The starting design is a 92-residue minibinder that sets its first and third helices against a bacterial GIY-YIG domain-containing protein, while its N-terminal loop runs along the target's strands.

Target sequence: MVQEYKGPYQYSDKVVGDWNSDEIGVYYCGYLSNGKLTVLYVGRGVGDGGIRGRLLNHLRNDYWPDVTHFGYRVCSTTKEAEDFEASEIKRLQPKYNKQGK

Starting binder sequence: NQLSEPNLSARQQLKQIVGQAKGMLKKYAHLKGKKLDEYRAILMKMFKKAETLKKDADKLALTKLVEKVFVEARAVLIEVAAEEKARKAANQ

A model of the two together, with the target as the first chain:
């Protein structure tokens, strides 16, 4: 079962690095508007390091100057995370989820 | 496209977007570019104006303007960063 949304948290090496988690699931990157996350990217974390590991990778490898915060929803299985990620990308149509990014 | 439903006052909304825009300028202060400097100047002027506004309607209007400029500056920052990376690779 996909857990409830958790966030927003600051999108930084300190916040993500200090986060002690191997949880898998779907995550959202964006910025805050009226206290709500405006989602610019949706991804999944399903391997070693889970959601946290993917966020660290983005912080080091992706140039997203308007991403300031993130949130996430924990999933029970890799398949659940994959299916939910696809559903959320379709629903939210985030700007950074273009093919080749 | 929003994932939570908090209800912020006009003052809080303006402070939130200004804080994020200030953070972006600080994080990327090392990048150089004429067009980027134009966006920096626009944002700095808006930050100063934000300190003076009293009416909620004016604060909300400026919030939307800062958000628009904040998002537009992203494209310029990406372009400047890519040009810097390409220059370094060519000079290896």
């Amino acid at each position: 079962m996909v857990q409830e949304y958790k966030g927003p948290y600051q999108y930084s090496d300190k916040v993500v690095g200090d986060w002690n988690s191997d949880e898998i699931g779907v995550y959202y990157c964006g910025y805050l508007s009226n206290g709500k996350l405006t989602v610019l990217y949706v991804g999944r974390g399903v391997g070693d390091g889970g959601i946290r590991g993917r966020l660290l990778n983005h912080l080091r490898n992706d140039y997203w100057p308007d991403v300031t915060h993130f949130g996430y929803r924990v999933c029970s299985t890799t398949k659940e995370a994959e299916d939910f990620e696809a559903s959320e990308i379709k629903r939210l149509q985030p700007k950074y989820n273009k093919q080749g990014k | 496209n929003q994932l939570s439903e908090p209800n912020l006052s006009a003052r809080q909304q303006l402070k939130q977007i200004v804080g994020q825009a200030k953070g972006m300028l600080k994080k990327y202060a090392h990048l150089k570019g004429k067009k980027l400097d134009e966006y920096r100047a626009i944002l700095m002027k808006m930050f100063k104006k934000a300190e003076t506004l009293k009416k909620d309607a004016d604060k909300l209007a400026l919030t939307k303007l800062v958000e628009k400029v904040f998002v537009e500056a992203r494209a310029v920052l990406i372009e400047v960063a890519a040009e810097e990376k390409a220059r370094k690779a060519a000079n290896q």

The binder's N-terminal loop meets the target's N34, G35 and K36 at a turn between two strands. Helix 1 crosses from that turn to the target's Y31, L32, T68 and P65, and helix 3 covers the target's Y31, Y63, P65, D66 and Y96. All structures are computed, and the effect of each substitution is inferred from those predictions rather than measured.

The first variant, L8M/R74H, alters binder L8, which lies against the target's N34 and G35, and binder R74, which forms a salt bridge with target D66 and a hydrogen bond with target Y96. In this model, the pair appears to leave the binder far worse at binding the target. No reliable pose emerges, and the damage cannot be assigned to either substitution.

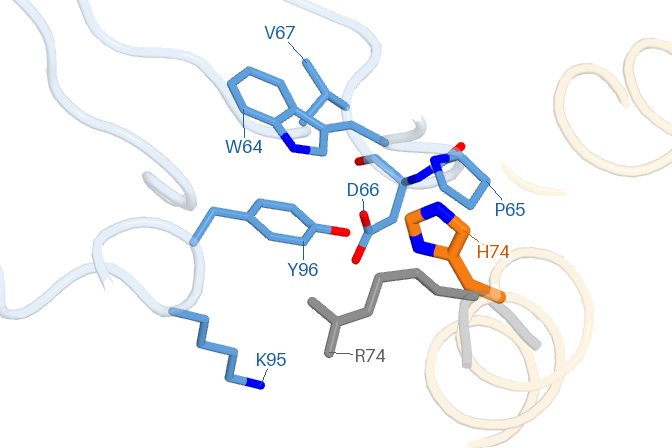
R74H overlaid on the earlier pose near target P65, D66 and Y96, with the old side chain gray, the new one orange and target residues blue. Here and below, any dashes link polar atoms that lie close in one sampled model; a bond that most other predictions lack is treated as absent in the text.

P6A replaces the binder's loop proline, which rests against target K36. Introduced into the starting design, it is a large predicted setback for binding. The binder is no longer placed with confidence, perhaps because alanine favors a different backbone shape in this loop.

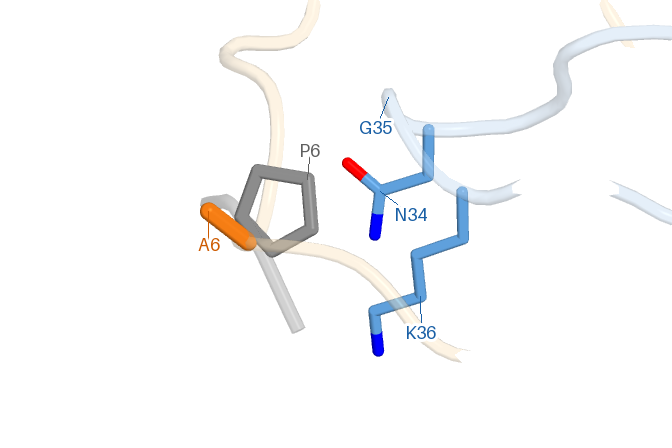
P6A overlaid on the earlier pose beside target N34, G35 and K36.

Q13R/Y28F changes two residues of binder helix 1: Q13 hydrogen-bonds to target N34, and Y28 contacts target P65. This variant is predicted to bind far less strongly than the start. Its placement is uncertain, and either a bulky charge beside the turn or the loss of the tyrosine hydroxyl could be responsible.

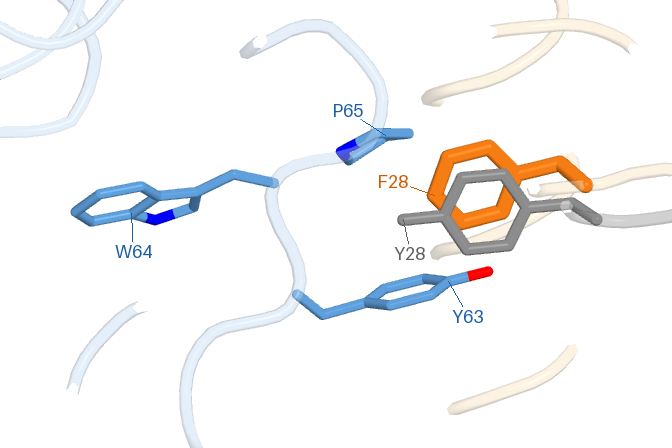
Binder Y28F beside target Y63, W64 and P65.

I17M changes a helix 1 residue that sits against target Y31. In this model, it appears to leave the binder better at binding. Methionine keeps that contact and also reaches target S33, although binder E67 loses its hydrogen bond to the serine. A longer, unbranched side chain plausibly fits the strand surface more closely. This variant becomes the running best.

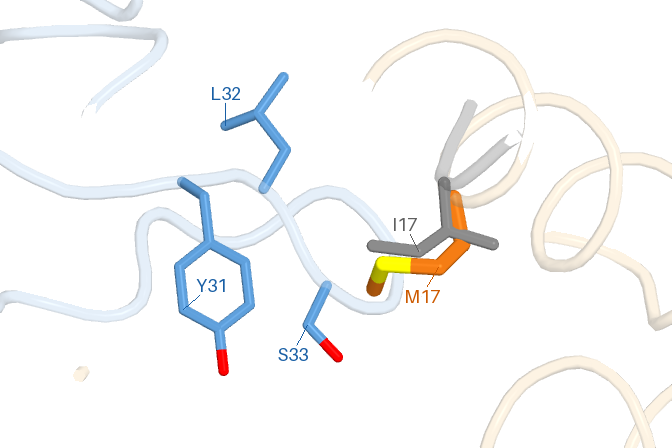
I17M beside target Y31, L32 and S33.

L3M/L31G alters binder L3, which contacts target Y5, and binder L31, a loop residue that only grazes target Y63. Introduced into the running best, the pair is a large predicted setback. No dependable complex results; a poorer fit at position 3 and a loosened loop at position 31 are both possible causes.

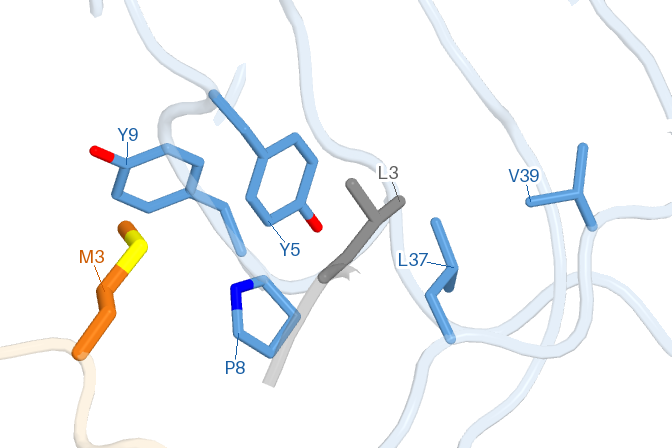
L3M overlaid on the earlier pose near target Y5, L37 and V39.

P6T/Y28R replaces the binder proline next to target K36 and the binder tyrosine that now rests on target Y63 and P65. The variant is expected to bind much less strongly. The model finds no convincing pose. Threonine may reshape the loop, or arginine may be a poor substitute for a ring on this largely nonpolar patch.

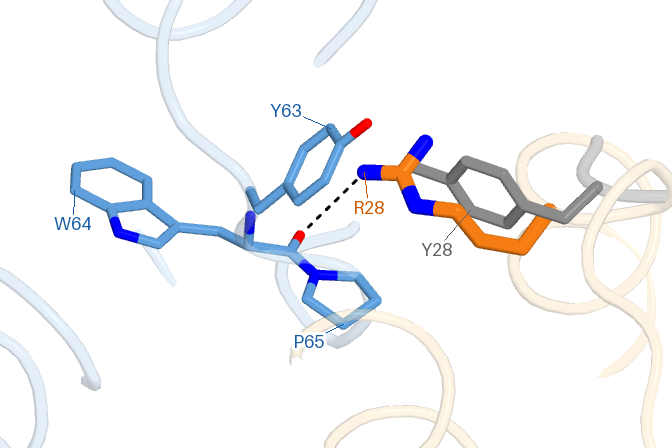
Binder Y28R beside target Y63, W64 and P65.

N1D/S4N changes two lightly engaged binder residues, N1 near target K36, L37 and V39, and S4 near target G35, K36 and L37. In this model, the binder appears no better or worse for it. D1 skims target L37, R91 and L92, and N4 has no consistent partner, suggesting that these side chains contribute little here. Neither substitution is kept.

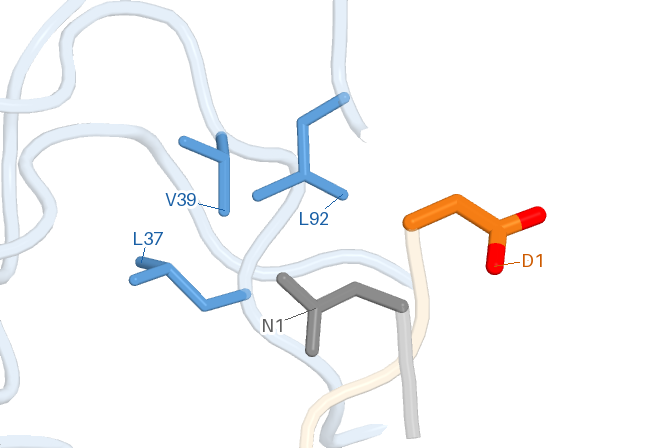
N1D near target L37, V39 and L92.

Q20D/I78L alters binder Q20, which hydrogen-bonds to target T68 and the backbone of target L32, and binder I78, which covers target Y63 and P65. Together they are a large predicted setback, with no trustworthy pose. Aspartate is shorter than glutamine and lacks its hydrogen-bond donor, a plausible cause, although I78L may also contribute.

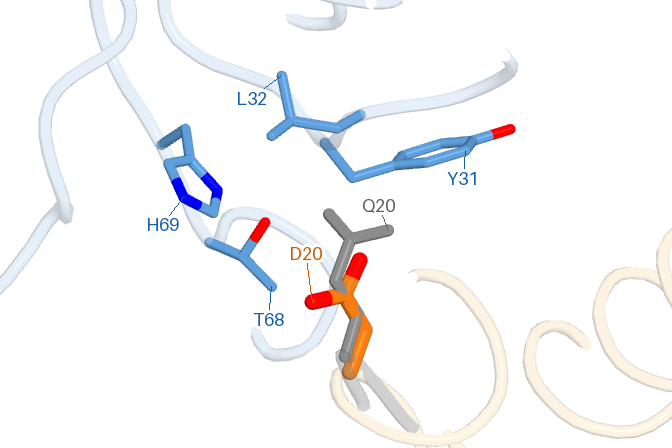
Q20D overlaid on the earlier pose near target Y31, L32, T68 and H69.

N7M/L31V changes two binder loop residues that brush target N34 and Y63, respectively. The variant is predicted to bind less strongly. M7 makes no lasting contact, V31 remains at the fringe of target Y63, and binder L3 gains a contact with target Y28. These small shifts do not explain the decline.

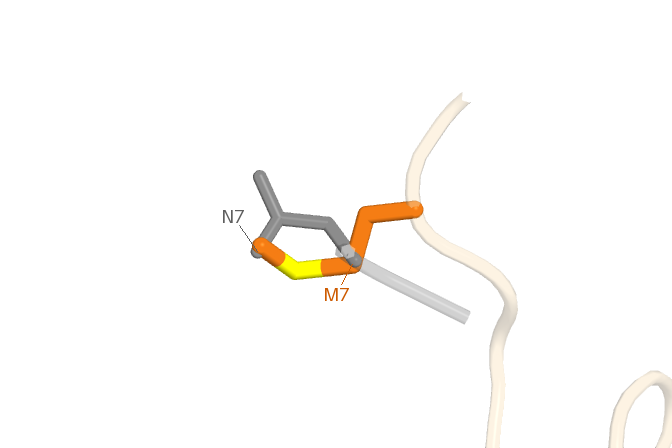
N7M in the binder loop, with no target residue close enough to show.

Q20F, made alone, replaces the binder glutamine that links target L32 and T68. In this model, it appears to leave the binder far worse at binding. The complex is no longer well defined. Phenylalanine is larger and cannot make the amide's hydrogen bonds; taken with the aspartate variant, this suggests that the site needs both the reach and the bonding pattern of glutamine.

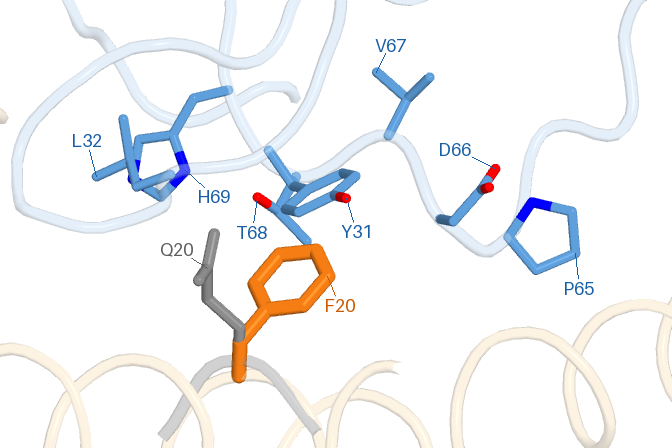
Q20F overlaid on the earlier pose near target L32, D66, T68 and H69.

P6G/L77I replaces the binder proline against target K36 and a helix 3 leucine against target P65. Introduced into this binder, the pair is a predicted improvement. G6 only grazes target N34 and K36, and I77 stays on target P65. Elsewhere, binder N1 gains a backbone hydrogen bond with target V39, and binder Q2 packs against and hydrogen-bonds to target K36. Glycine may let the N-terminus settle along the strand, though the two substitutions are not separated here. Both join I17M in the running best.

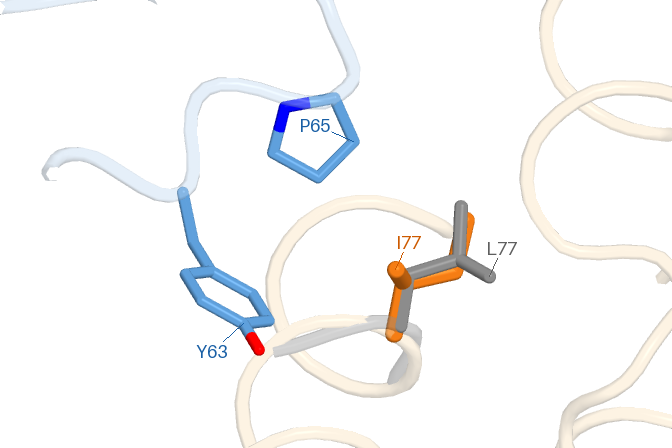
L77I beside target Y63 and P65.

E5K reverses the charge of a binder loop residue in marginal contact with target K36. The variant is expected to bind far less strongly. K5 finds no stable partner, and binder Q2 loses its hydrogen bond to K36. Repulsion between the lysines is a likely reason, since charge can act without close packing.

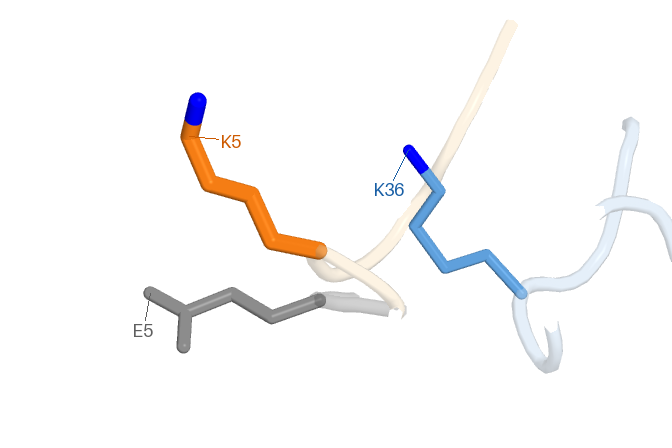
E5K near target K36.

S4A/R74K changes binder S4, at the edge of target G35 and K36, and binder R74, which lies on target P65 and bonds to target D66 and Y96. In this model, the pair appears to leave binding far worse. No reliable pose remains. Keeping a positive charge at position 74 is evidently not enough in this combination, but the share due to S4A is unknown.

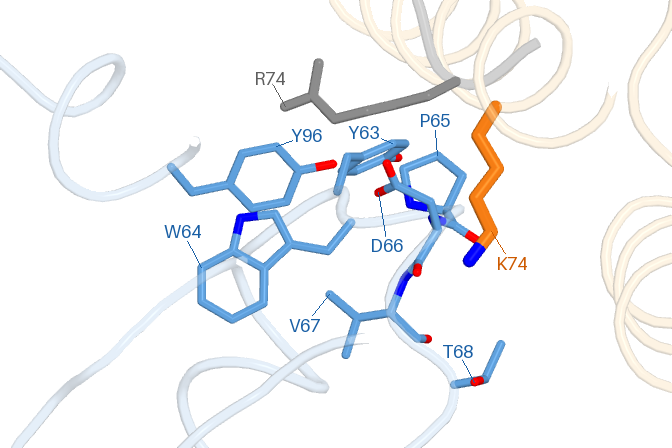
R74K overlaid on the earlier pose near target P65, D66 and Y96.

L8K replaces the binder leucine that covers target N34 and G35 and bonds to N34 through its backbone. It is a large predicted setback for binding. Lysine retains those contacts, while binder R74 now sits close to the like charge of target K95. That repulsion, or the cost of a charge in place of a nonpolar group at the turn, may matter; the local contacts alone do not account for the loss.

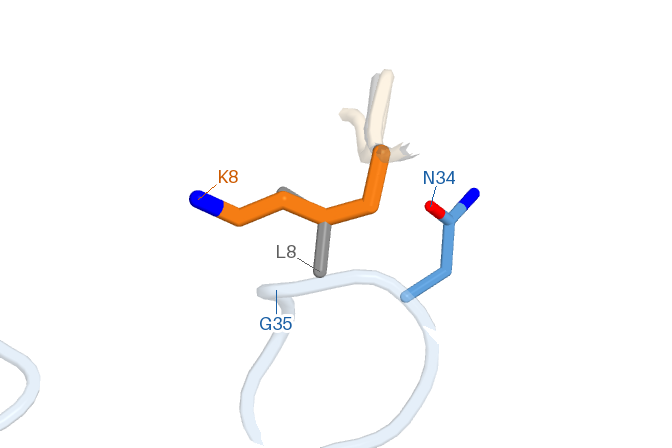
L8K beside target N34 and G35.

L3Y/L8K combines that substitution with a change to binder L3, which now nestles among target Y5, Y28 and V39 and pairs its backbone with target L37. The variant is predicted to bind much less strongly than the running best. It cannot be placed with confidence. Tyrosine may crowd the site, but L8K is already damaging by itself.

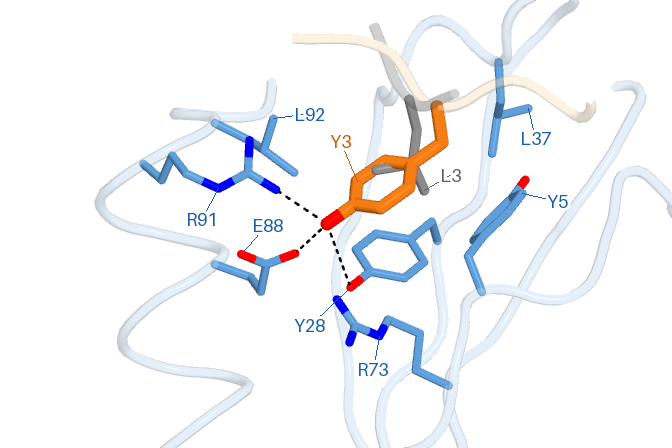
L3Y near target Y5, Y28, L37 and L92.

G6A adds a methyl group to the binder glycine that skims target N34 and K36. In this model, it appears to leave the binder worse at binding. A6 holds no steady contact, binder Q2 loses its hydrogen bond to target K36, and binder R74 approaches target K95. With I77 unchanged, this isolates a preference for glycine over alanine, probably through backbone conformation.

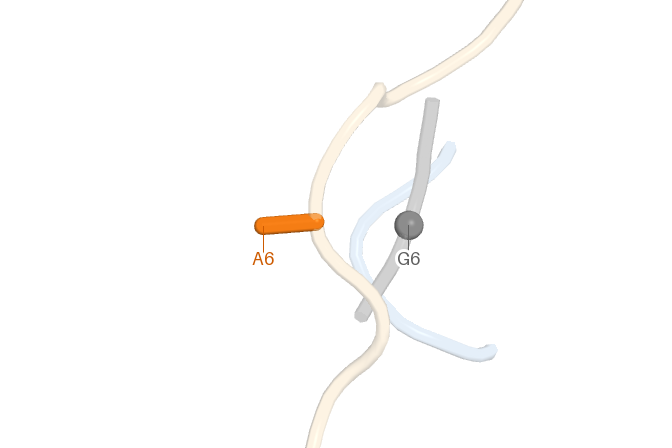
G6A with the earlier binder overlaid on the new pose and no target residue close enough to show.

S4G/R74A trims binder S4, lightly touching target G35 and K36, and binder R74, the partner of target D66 and Y96. Introduced into this binder, the pair is a predicted improvement. A74 still contacts target P65 and D66 without the salt bridge, and binder I78 now reaches target Y96. G4 grazes target Y5 and K36, while binder Q2 trades its hydrogen bond with K36 for one to the backbone of target S33. Alanine may allow closer packing and avoid repulsion from target K95, and glycine may relax the loop, but neither can be credited alone. Both are carried into the running best.

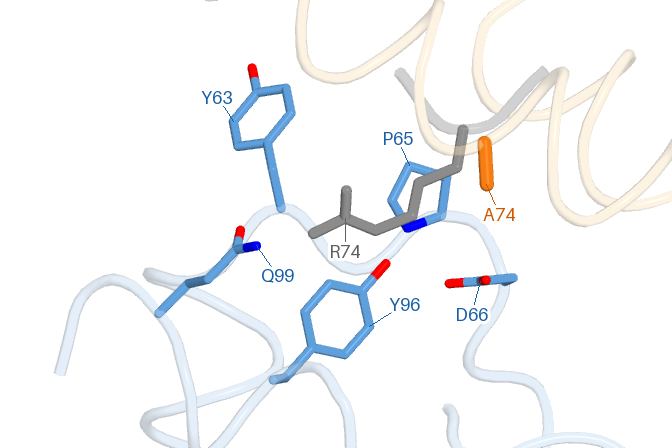
R74A near target Y63, P65, D66 and Y96.

L3V/M24I alters binder L3, set among target Y5, Y28 and V39, and binder M24, which rests on target P65. The variant is expected to bind about as strongly as the running best. V3 keeps the leucine's contacts, including the backbone bond, and adds packing against target L37, whereas I24 scarcely reaches P65. Both may be tolerated, or their effects may offset each other. Neither is retained.

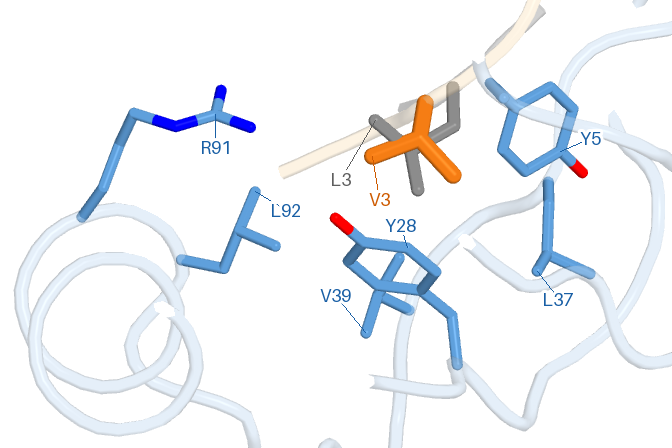
L3V among target Y5, Y28, L37 and V39.

Q2N/Q16E changes binder Q2, which lies along target K36 to T38 and hydrogen-bonds to target S33 and T38, and binder Q16, which contacts target L32 and bonds to the backbone of target N34 and G35. In this model, binding appears no better or worse. N2 keeps only the K36 contact, while E16 preserves the glutamine's interactions. The side-chain bonds at position 2 thus seem dispensable in this combination, and the running best is unchanged.

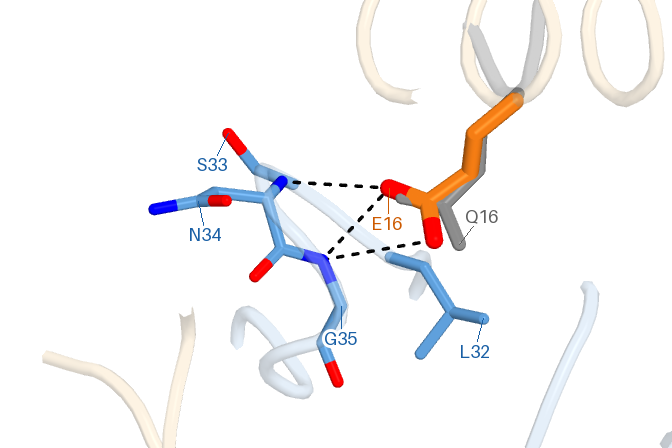
Q16E beside target L32, S33, N34 and G35.

The best design overall carries S4G/P6G/I17M/R74A/L77I. Its interface is modelled with confidence, and it is predicted to bind far better than the start.

Its sequence is: NQLGEGNLSARQQLKQMVGQAKGMLKKYAHLKGKKLDEYRAILMKMFKKAETLKKDADKLALTKLVEKVFVEAAAVIIEVAAEEKARKAANQ

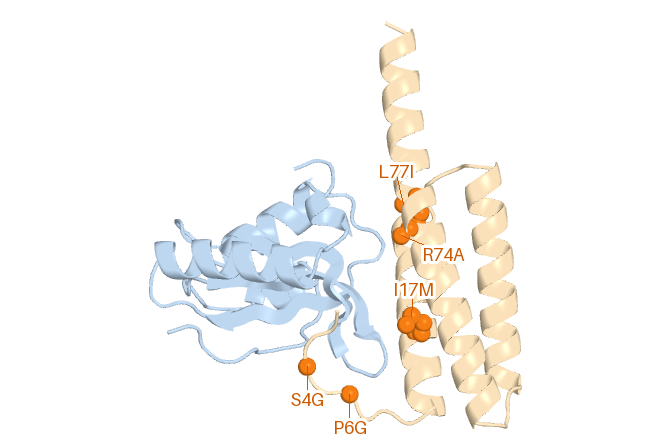
The final complex, with the target pale blue, the binder pale orange and the side chains that differ from the start shown as orange spheres.

The predictions favor a binder that engages the target's strands, the turn between them and the loop around P65 together. Along the strands, the binder's N-terminus pairs its backbone with target L37 and V39 and places a branched aliphatic residue, leucine or apparently valine, at position 3. Glycine is preferred to alanine at binder position 6 and accompanies a gain at position 4. At the turn and its flanking strand, the favored binder has leucine at 8, glutamine at 13, glutamine or glutamate at 16, methionine at 17 against target Y31 and S33, and glutamine at 20 to bridge target L32 and T68. Binder E67, F70 and V71 complete the cover of target Y31.

Around target P65, the predictions favor mostly nonpolar packing from binder M24, Y28, A74, I77 and I78, with no requirement for a salt bridge to target D66. They most clearly disfavor lysine at binder position 5 or 8, alanine at 6 and phenylalanine at 20. Aspartate at 20 and histidine or lysine at 74 also look unpromising, though each appears only alongside another substitution.